Substitutions in a minibinder against ArsD

The target is ArsD, the arsenical resistance operon transcriptional repressor from Pleomorphomonas: MKIELYDRPTCCSRTVDPALFRVAEDLRLIAKCGVEVSRYSLARTPQAFTANAEVLKEMGTTMERLPITVVDGRIVAIGRYLSREELAQAIDIKLEC

The starting binder is an 82-residue minibinder: NNSEKLLSAKEIAKIMKEFAEQEPSLREMKRLARELSKRSKVPADIMLDIVDIFVEAIAEGEFSDEFYQRMVRLIEALAELN

This is the structural model for those sequences.
């Protein structure tokens, strides 16, 4: 089981989505449950975006389609962060490991 | 200009790197993004976001040769979408 977050650019011209802080905590809890978690950012890991053709197609239309959440190679969210409940359902576990 | 040629991803990245090293204003970044988009298949709003990434990487000391080459490949891939 692997969850990947292709994060949105956070610099400069955009208001930080408060959901980012909740998702960061949720992903930390998911990792503690033994799920592989990767977080990618264009400022640090641009090659991850180039390597995923579906993500590249979405972001090439507009960067507002970031963030994108991928679970076991399937896009499960475009343009928003998932809630804790949505993440738990996507990975089929409880987040209180 | 009826003979304006498209810039390669490498040429775009070089212009962005030199530009970002000069600590440009938002207005200057928007102007560059529009001008580069006229000579690329990458839309201006995507181009502006890429300039922002270059500026951020330089400001945070994260601008390595490897990052630069990865950005060249990203720009090339984005241009190939259209």
């Amino acid at each position: 089981m692997k969850i990947e977050l292709y994060d949105r650019p956070t610099c400069c011209s955009r208001t930080v989505d408060p959901a980012l802080f909740r998702v960061a905590e949720d992903l930390r809890l998911i990792a503690k449950c033994g799920v592989e978690v990767s977080r990618y950012s264009l400022a640090r890991t641009p090659q991850a975006f180039t390597a995923n053709a579906e993500v590249l197609k979405e972001m090439g239309t507009t960067m507002e389609r970031l963030p994108i959440t991928v679970v076991d190679g399937r896009i499960v969210a475009i343009g928003r962060y998932l809630s804790r409940e949505e993440l738990a359902q996507a990975i089929d576990i409880k987040l209180e490991c | 200009n009826n003979s304006e040629k498209l810039l390669s991803a490498k040429e775009i990245a070089k212009i962005m790197k030199e530009f970002a090293e000069q600590e440009p204003s938002l207005r200057e970044m928007k102007r560059l993004a529009r001008e580069l988009s006229k000579r690329s298949k990458v839309p201006a709003d995507i181009m502006l976001d890429i300039v922002d990434i270059f500026v951020e990487a330089i400001a945070e000391g994260e601008f390595s040769d490897e990052f630069y080459q990865r950005m060249v490949r990203l720009i090339e891939a984005l241009a190939e979408l259209n």

All structures and effects described here come from computational predictions of the binding interface, not from measurements.

Trial 1 makes R70F/R73T in helix 4 of the starting binder, the first parent. R70 hydrogen-bonds to target Q47, while R73 grazes target T50. The variant is predicted to be a much weaker binder. It has no reliable pose, and neither substitution can be blamed separately.

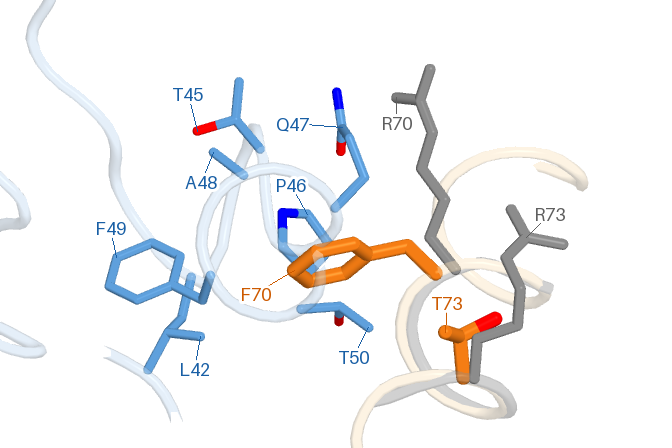
R70F/R73T overlaid on the parent's pose near target Q47 and T50, with old side chains gray, new ones orange and target residues blue. Throughout, dashed lines are the polar contacts of just the one model drawn; the text follows the consensus of the predictions, so the two can differ.

Trial 2 makes D52H in helix 3, where D52 rests against target C11 and C12. Predicted affinity increases, and this variant becomes the parent. H52 only brushes C11, but binder D45 gains hydrogen bonds to target T62 and the M63 backbone. Removing a charge beside the cysteines may let the helix settle differently.

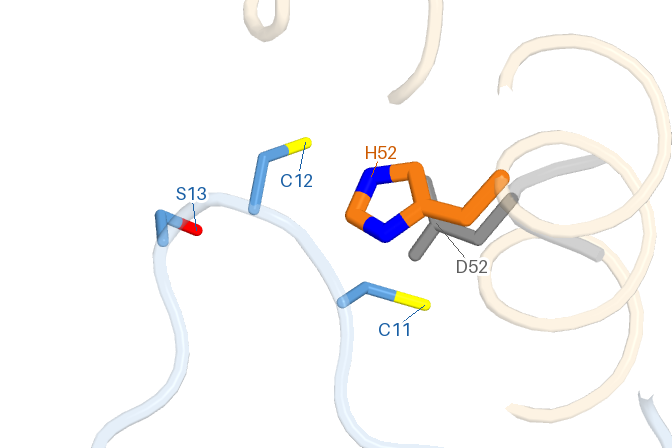
D52H near target C11, C12 and S13.

Trial 3 makes D49N/M71R. D49, in helix 3, forms salt bridges with target R8 and R14 and touches M63; M71, in helix 4, lies against target P46. As a result, much predicted affinity is lost. N49 contacts target P9 and M63 without the salt bridges, R71 hydrogen-bonds to the backbone of target L42 and A43, and binder F67 leaves P46. Either the lost charge pairing or the crowding by arginine could be responsible.

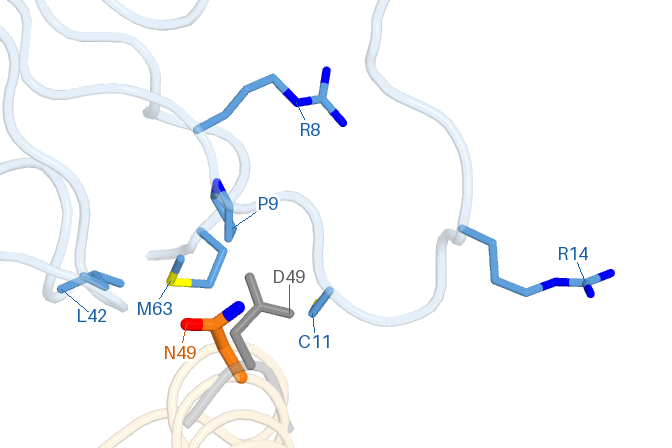
D49N near target R8, P9, R14 and M63.

Trial 4 makes L26F/A77L. L26, in helix 2, has no steady target contact, and A77, in helix 4, lightly touches target T50 and L56. Once both are changed, the binder is expected to grip far more loosely, with no dependable pose. The added bulk might disturb either its fold or the interface.

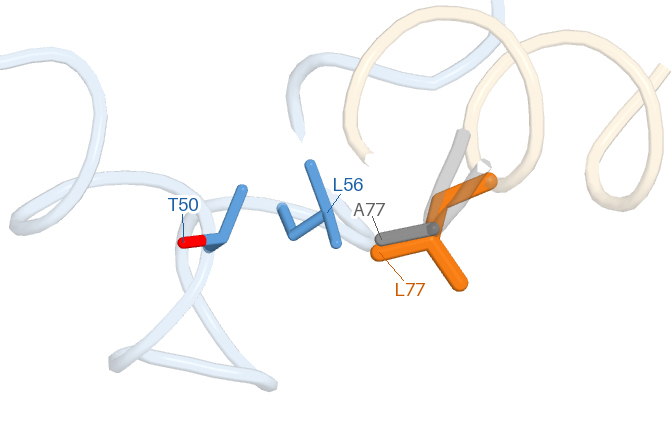
A77L near target T50 and L56.

Trial 5 makes P43D/I53M. P43, in a loop, skims target G60 and T61, while I53, in helix 3, nestles against target P9, L42 and A43. The variant is modelled as a much weaker binder, and its placement is uncertain. Both substitutions trade a constrained nonpolar side chain for a more flexible one, which may loosen the fit.

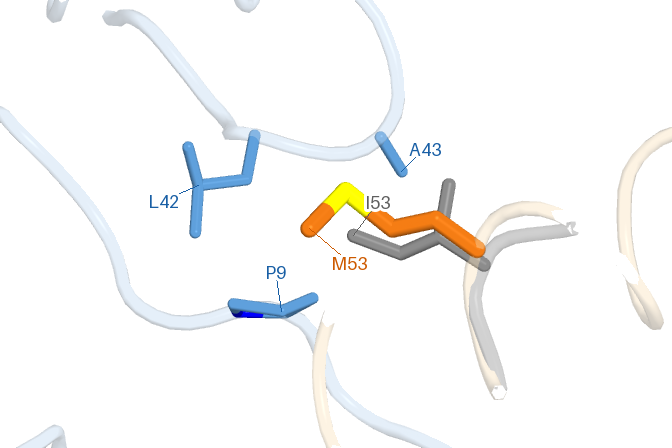
I53M overlaid on the parent's pose near target P9, L42 and A43.

Trial 6 makes F67W/L78G in helix 4. F67 contacts target P46, and L78 contacts target L56 and M59. Computed affinity falls sharply, and no clear pose emerges. Glycine removes a hydrophobic contact and tends to destabilize helices, though the larger tryptophan may also contribute.

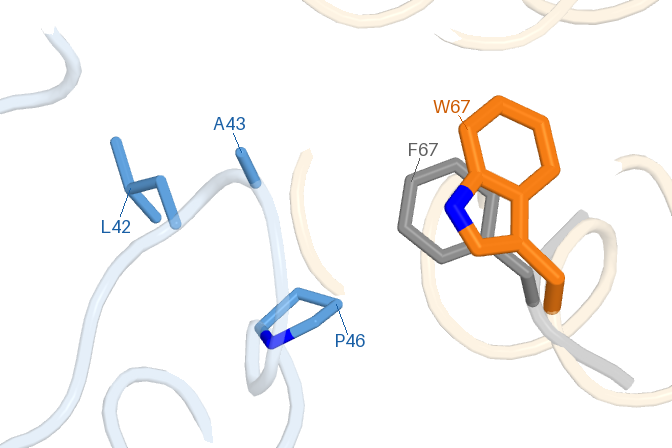
F67W overlaid on the parent's pose near target L42, A43 and P46.

Trial 7 makes I46D/F67L. I46, in helix 3, sits against target G60, T62 and M63, and F67 against target P46. The pair costs a great deal of predicted affinity and leaves the pose unresolved. Burying aspartate in place of isoleucine is a plausible cause, but losing the aromatic ring could matter too.

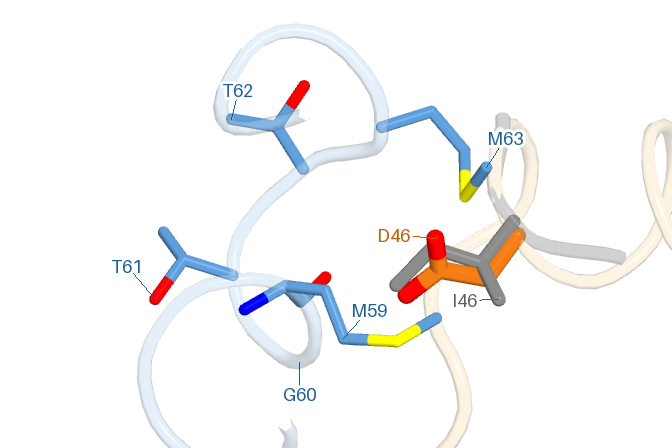
I46D overlaid on the parent's pose near target G60, T62 and M63.

Trial 8 makes D49E/E56D in helix 3. D49 pairs with target R8 and R14 and touches M63, while E56 has no steady contact in this parent. With these changes, the binder is predicted to grip more tightly, and the variant becomes the parent. E49 lies against target P9 and M63, and D56 stays out of contact. The longer glutamate may fit better, though the pair is not separated. The salt bridges disappear, so they seem dispensable.

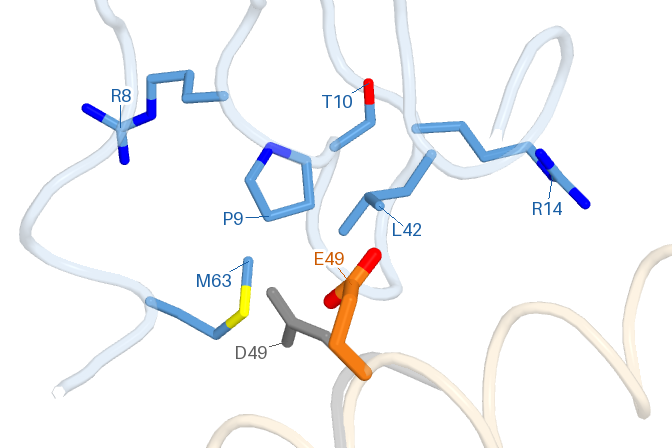
D49E near target R8, P9, R14 and M63.

Trial 9 makes D56H, at a position with no lasting target contact. The variant is predicted to bind about equally well, so the parent stays. H56 makes no steady contact either, which probably explains why the charge matters little.

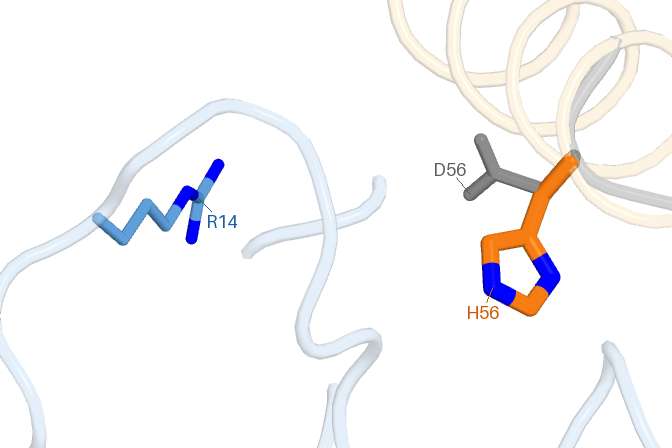
D56H near target R14.

Trial 10 makes I46V/M71N. I46 contacts target G60, T62 and M63, and M71 contacts target P46. Modelled affinity rises, and this variant becomes the parent. Both new residues keep those partners. Binder P43 now rests on target G60, L48 reaches target C11, and E49 hydrogen-bonds to the target T10 backbone. The smaller side chains may allow a closer approach, although neither earns the credit alone.

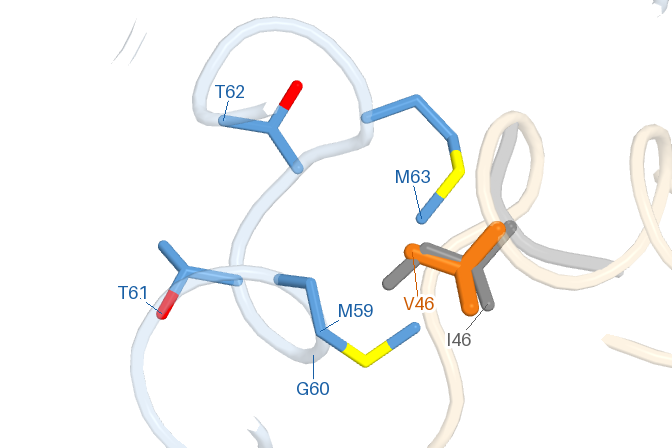
I46V near target G60, T62 and M63.

Trial 11 makes D45I/R73D. D45, in helix 3, hydrogen-bonds to target T62 and the M63 backbone, while R73 grazes target T50. Much of the computed affinity is lost. I45 only skims target T61 to M63, binder V46 loses target T62, and D73 still grazes T50. Isoleucine's side chain cannot hydrogen-bond, making it the likelier cause.

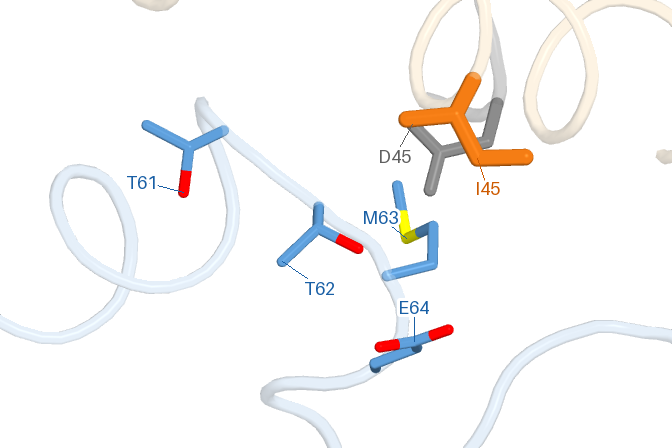
D45I near target T61, T62 and M63.

Trial 12 makes L78D, replacing the leucine that lies against target L56. The binder is now expected to hold the target far more loosely, and it has no trustworthy pose. A carboxylate probably pays heavily for shedding water beside a hydrophobic partner.

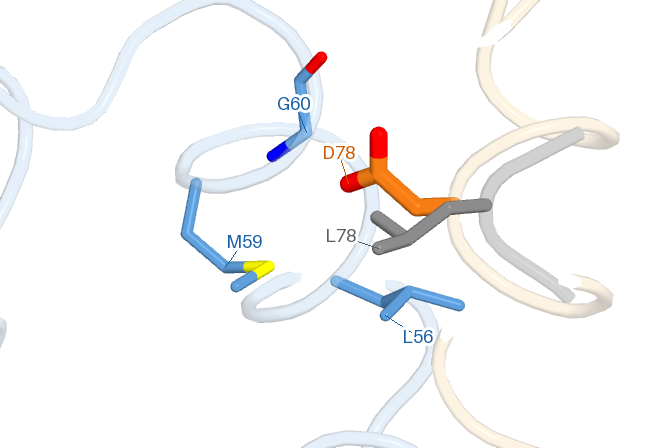
L78D overlaid on the parent's pose near target L56, M59 and G60.

Trial 13 makes E49G/H52S. E49 contacts target P9, T10 and M63, hydrogen-bonding to T10 and to the backbone of T10 and C11; H52 touches target C11. The variant is predicted to be a weaker binder. G49 retains only a faint contact with M63, and binder L48 loses C11. Since S52 still touches C11, the missing glutamate is the more likely explanation.

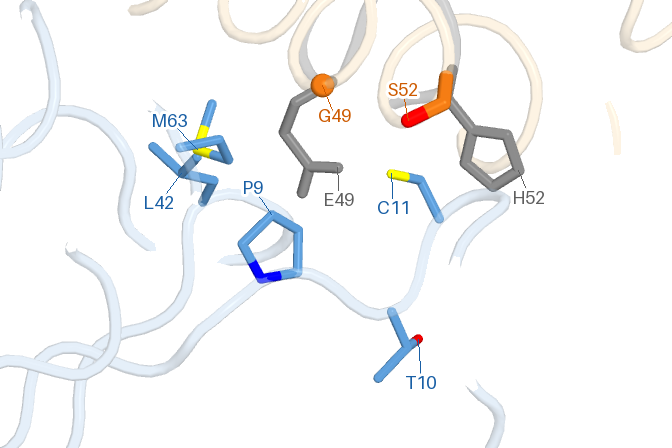
E49G/H52S near target P9, T10, C11 and M63.

Trial 14 makes L78Y, again at the contact with target L56. Predicted affinity drops steeply, and the binder cannot be placed reliably. Together with the aspartate result, this suggests that the site needs both leucine's nonpolar character and its modest size.

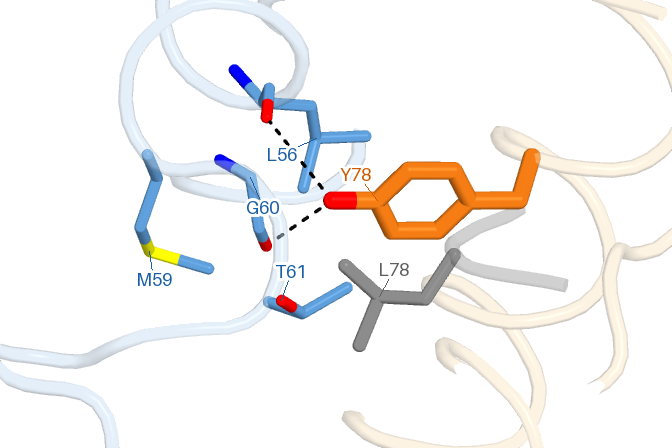
L78Y near target L56, M59 and G60.

Trial 15 makes E49K/H52I. E49 hydrogen-bonds to the target loop at T10 and C11, and H52 sits against C11. The result is a large loss of modelled affinity, without a settled pose. Lysine cannot accept hydrogen bonds and brings positive charge near target R8 and R14, though isoleucine's share is unknown.

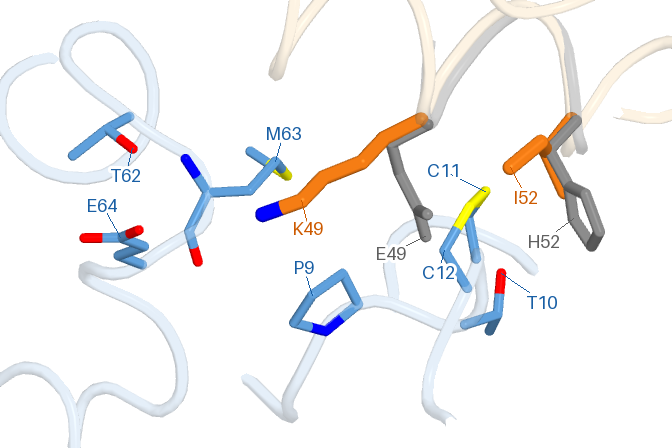
E49K/H52I overlaid on the parent's pose near target P9, T10, C11 and C12.

Trial 16 makes D45R/E49Y. D45 hydrogen-bonds to target T62 and M63, and E49 to target T10 and C11. After these substitutions, the predicted grip is far looser and the pose is uncertain. Both bulkier replacements probably disrupt the polar contacts of helix 3.

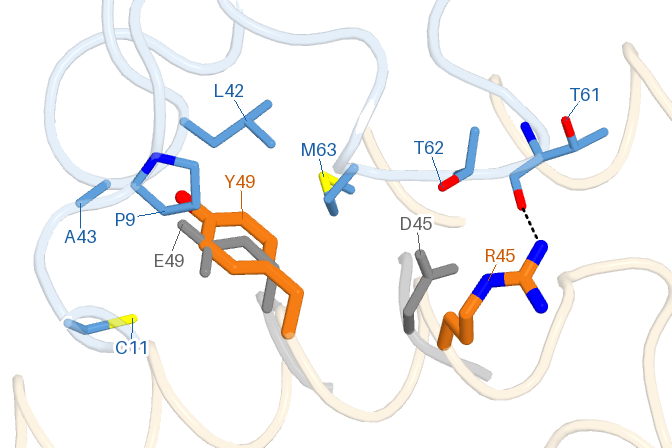
D45R/E49Y near target P9, C11, T62 and M63.

Trial 17 makes R70E. In this parent, R70 leans on target Q47 without a hydrogen bond. The variant is computed to be about as effective a binder, and the parent is kept. E70 also leans on Q47, suggesting that this contact is indifferent to the sign of the charge.

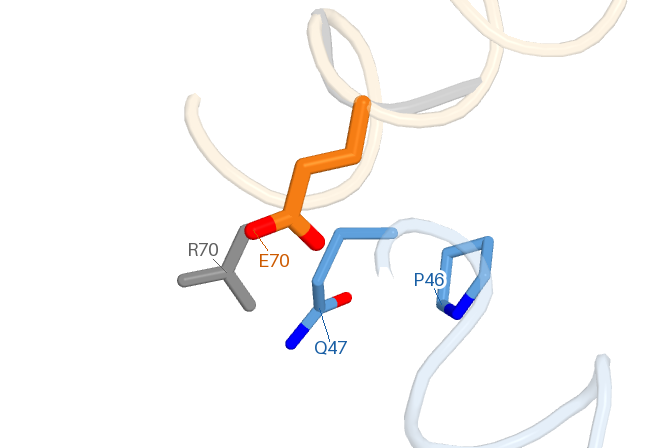
R70E near target P46 and Q47.

Trial 18 makes E49N/R70Q. E49 hydrogen-bonds to target T10 and C11, and R70 touches target Q47. Predicted affinity roughly matches that of the parent, which stays. N49 contacts target P9, C11 and M63 without those hydrogen bonds, while Q70 touches target P46 and hydrogen-bonds to Q47. Gains may offset losses. Asparagine's acceptability here casts more suspicion on M71R in trial 3.

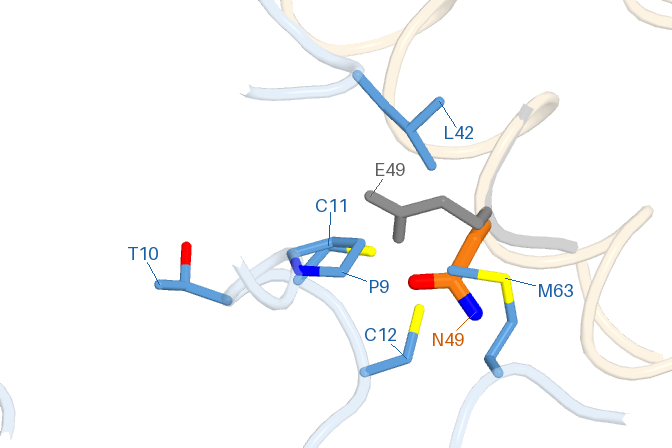
E49N near target P9, T10, C11 and M63.

Trial 19 makes P43T/V46I. P43 rests on target G60 and T61, and V46 on target G60, T62 and M63. Predicted affinity is greatly reduced, and no credible pose is found. Earlier parents carried I46, so losing the rigid proline is the stronger suspect, although isoleucine may no longer fit this parent.

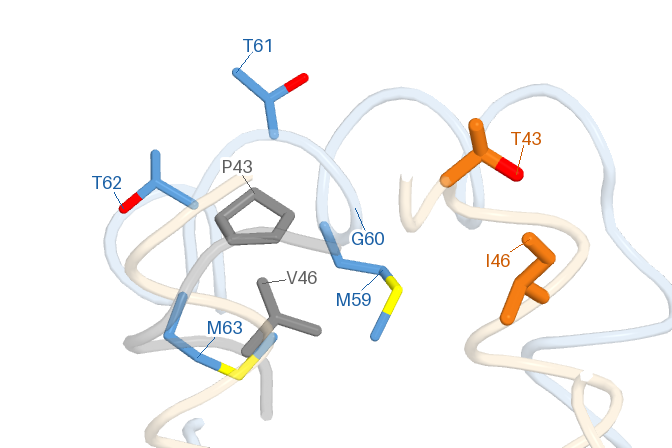
P43T/V46I overlaid on the parent's pose near target G60, T61, T62 and M63.

The best design comes from trial 10 and carries I46V/D49E/D52H/E56D/M71N. It has a confidently modelled interface and is predicted to bind far better than the starting design.

Its sequence is: NNSEKLLSAKEIAKIMKEFAEQEPSLREMKRLARELSKRSKVPADVMLEIVHIFVDAIAEGEFSDEFYQRNVRLIEALAELN

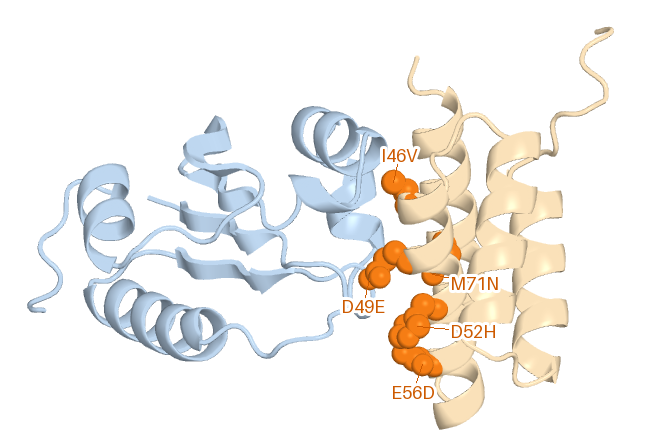
The final complex, with the target pale blue, the binder pale orange and side chains that differ from the start shown as orange spheres.

Against target G60 to M63, the predictions favor proline at binder position 43, a hydrogen-bonding aspartate at 45 and a compact hydrophobic residue such as valine at 46. Along target P9 to C12, they favor glutamate at 49, with asparagine tolerated alongside R70Q, and histidine over aspartate at 52, supported by L48. Binder I53 and F67 cover target L42, A43 and P46, with N71 also on P46, while binder L78 and L81 meet target L56. Position 56 accepts aspartate or histidine, and 70 accepts long polar side chains of either charge.

The clearest things to avoid are aspartate and tyrosine at 78. Paired substitutions also argue, less directly, against replacing P43 or D45, placing aspartate at 46, using glycine, lysine or tyrosine at 49, and putting arginine at 71.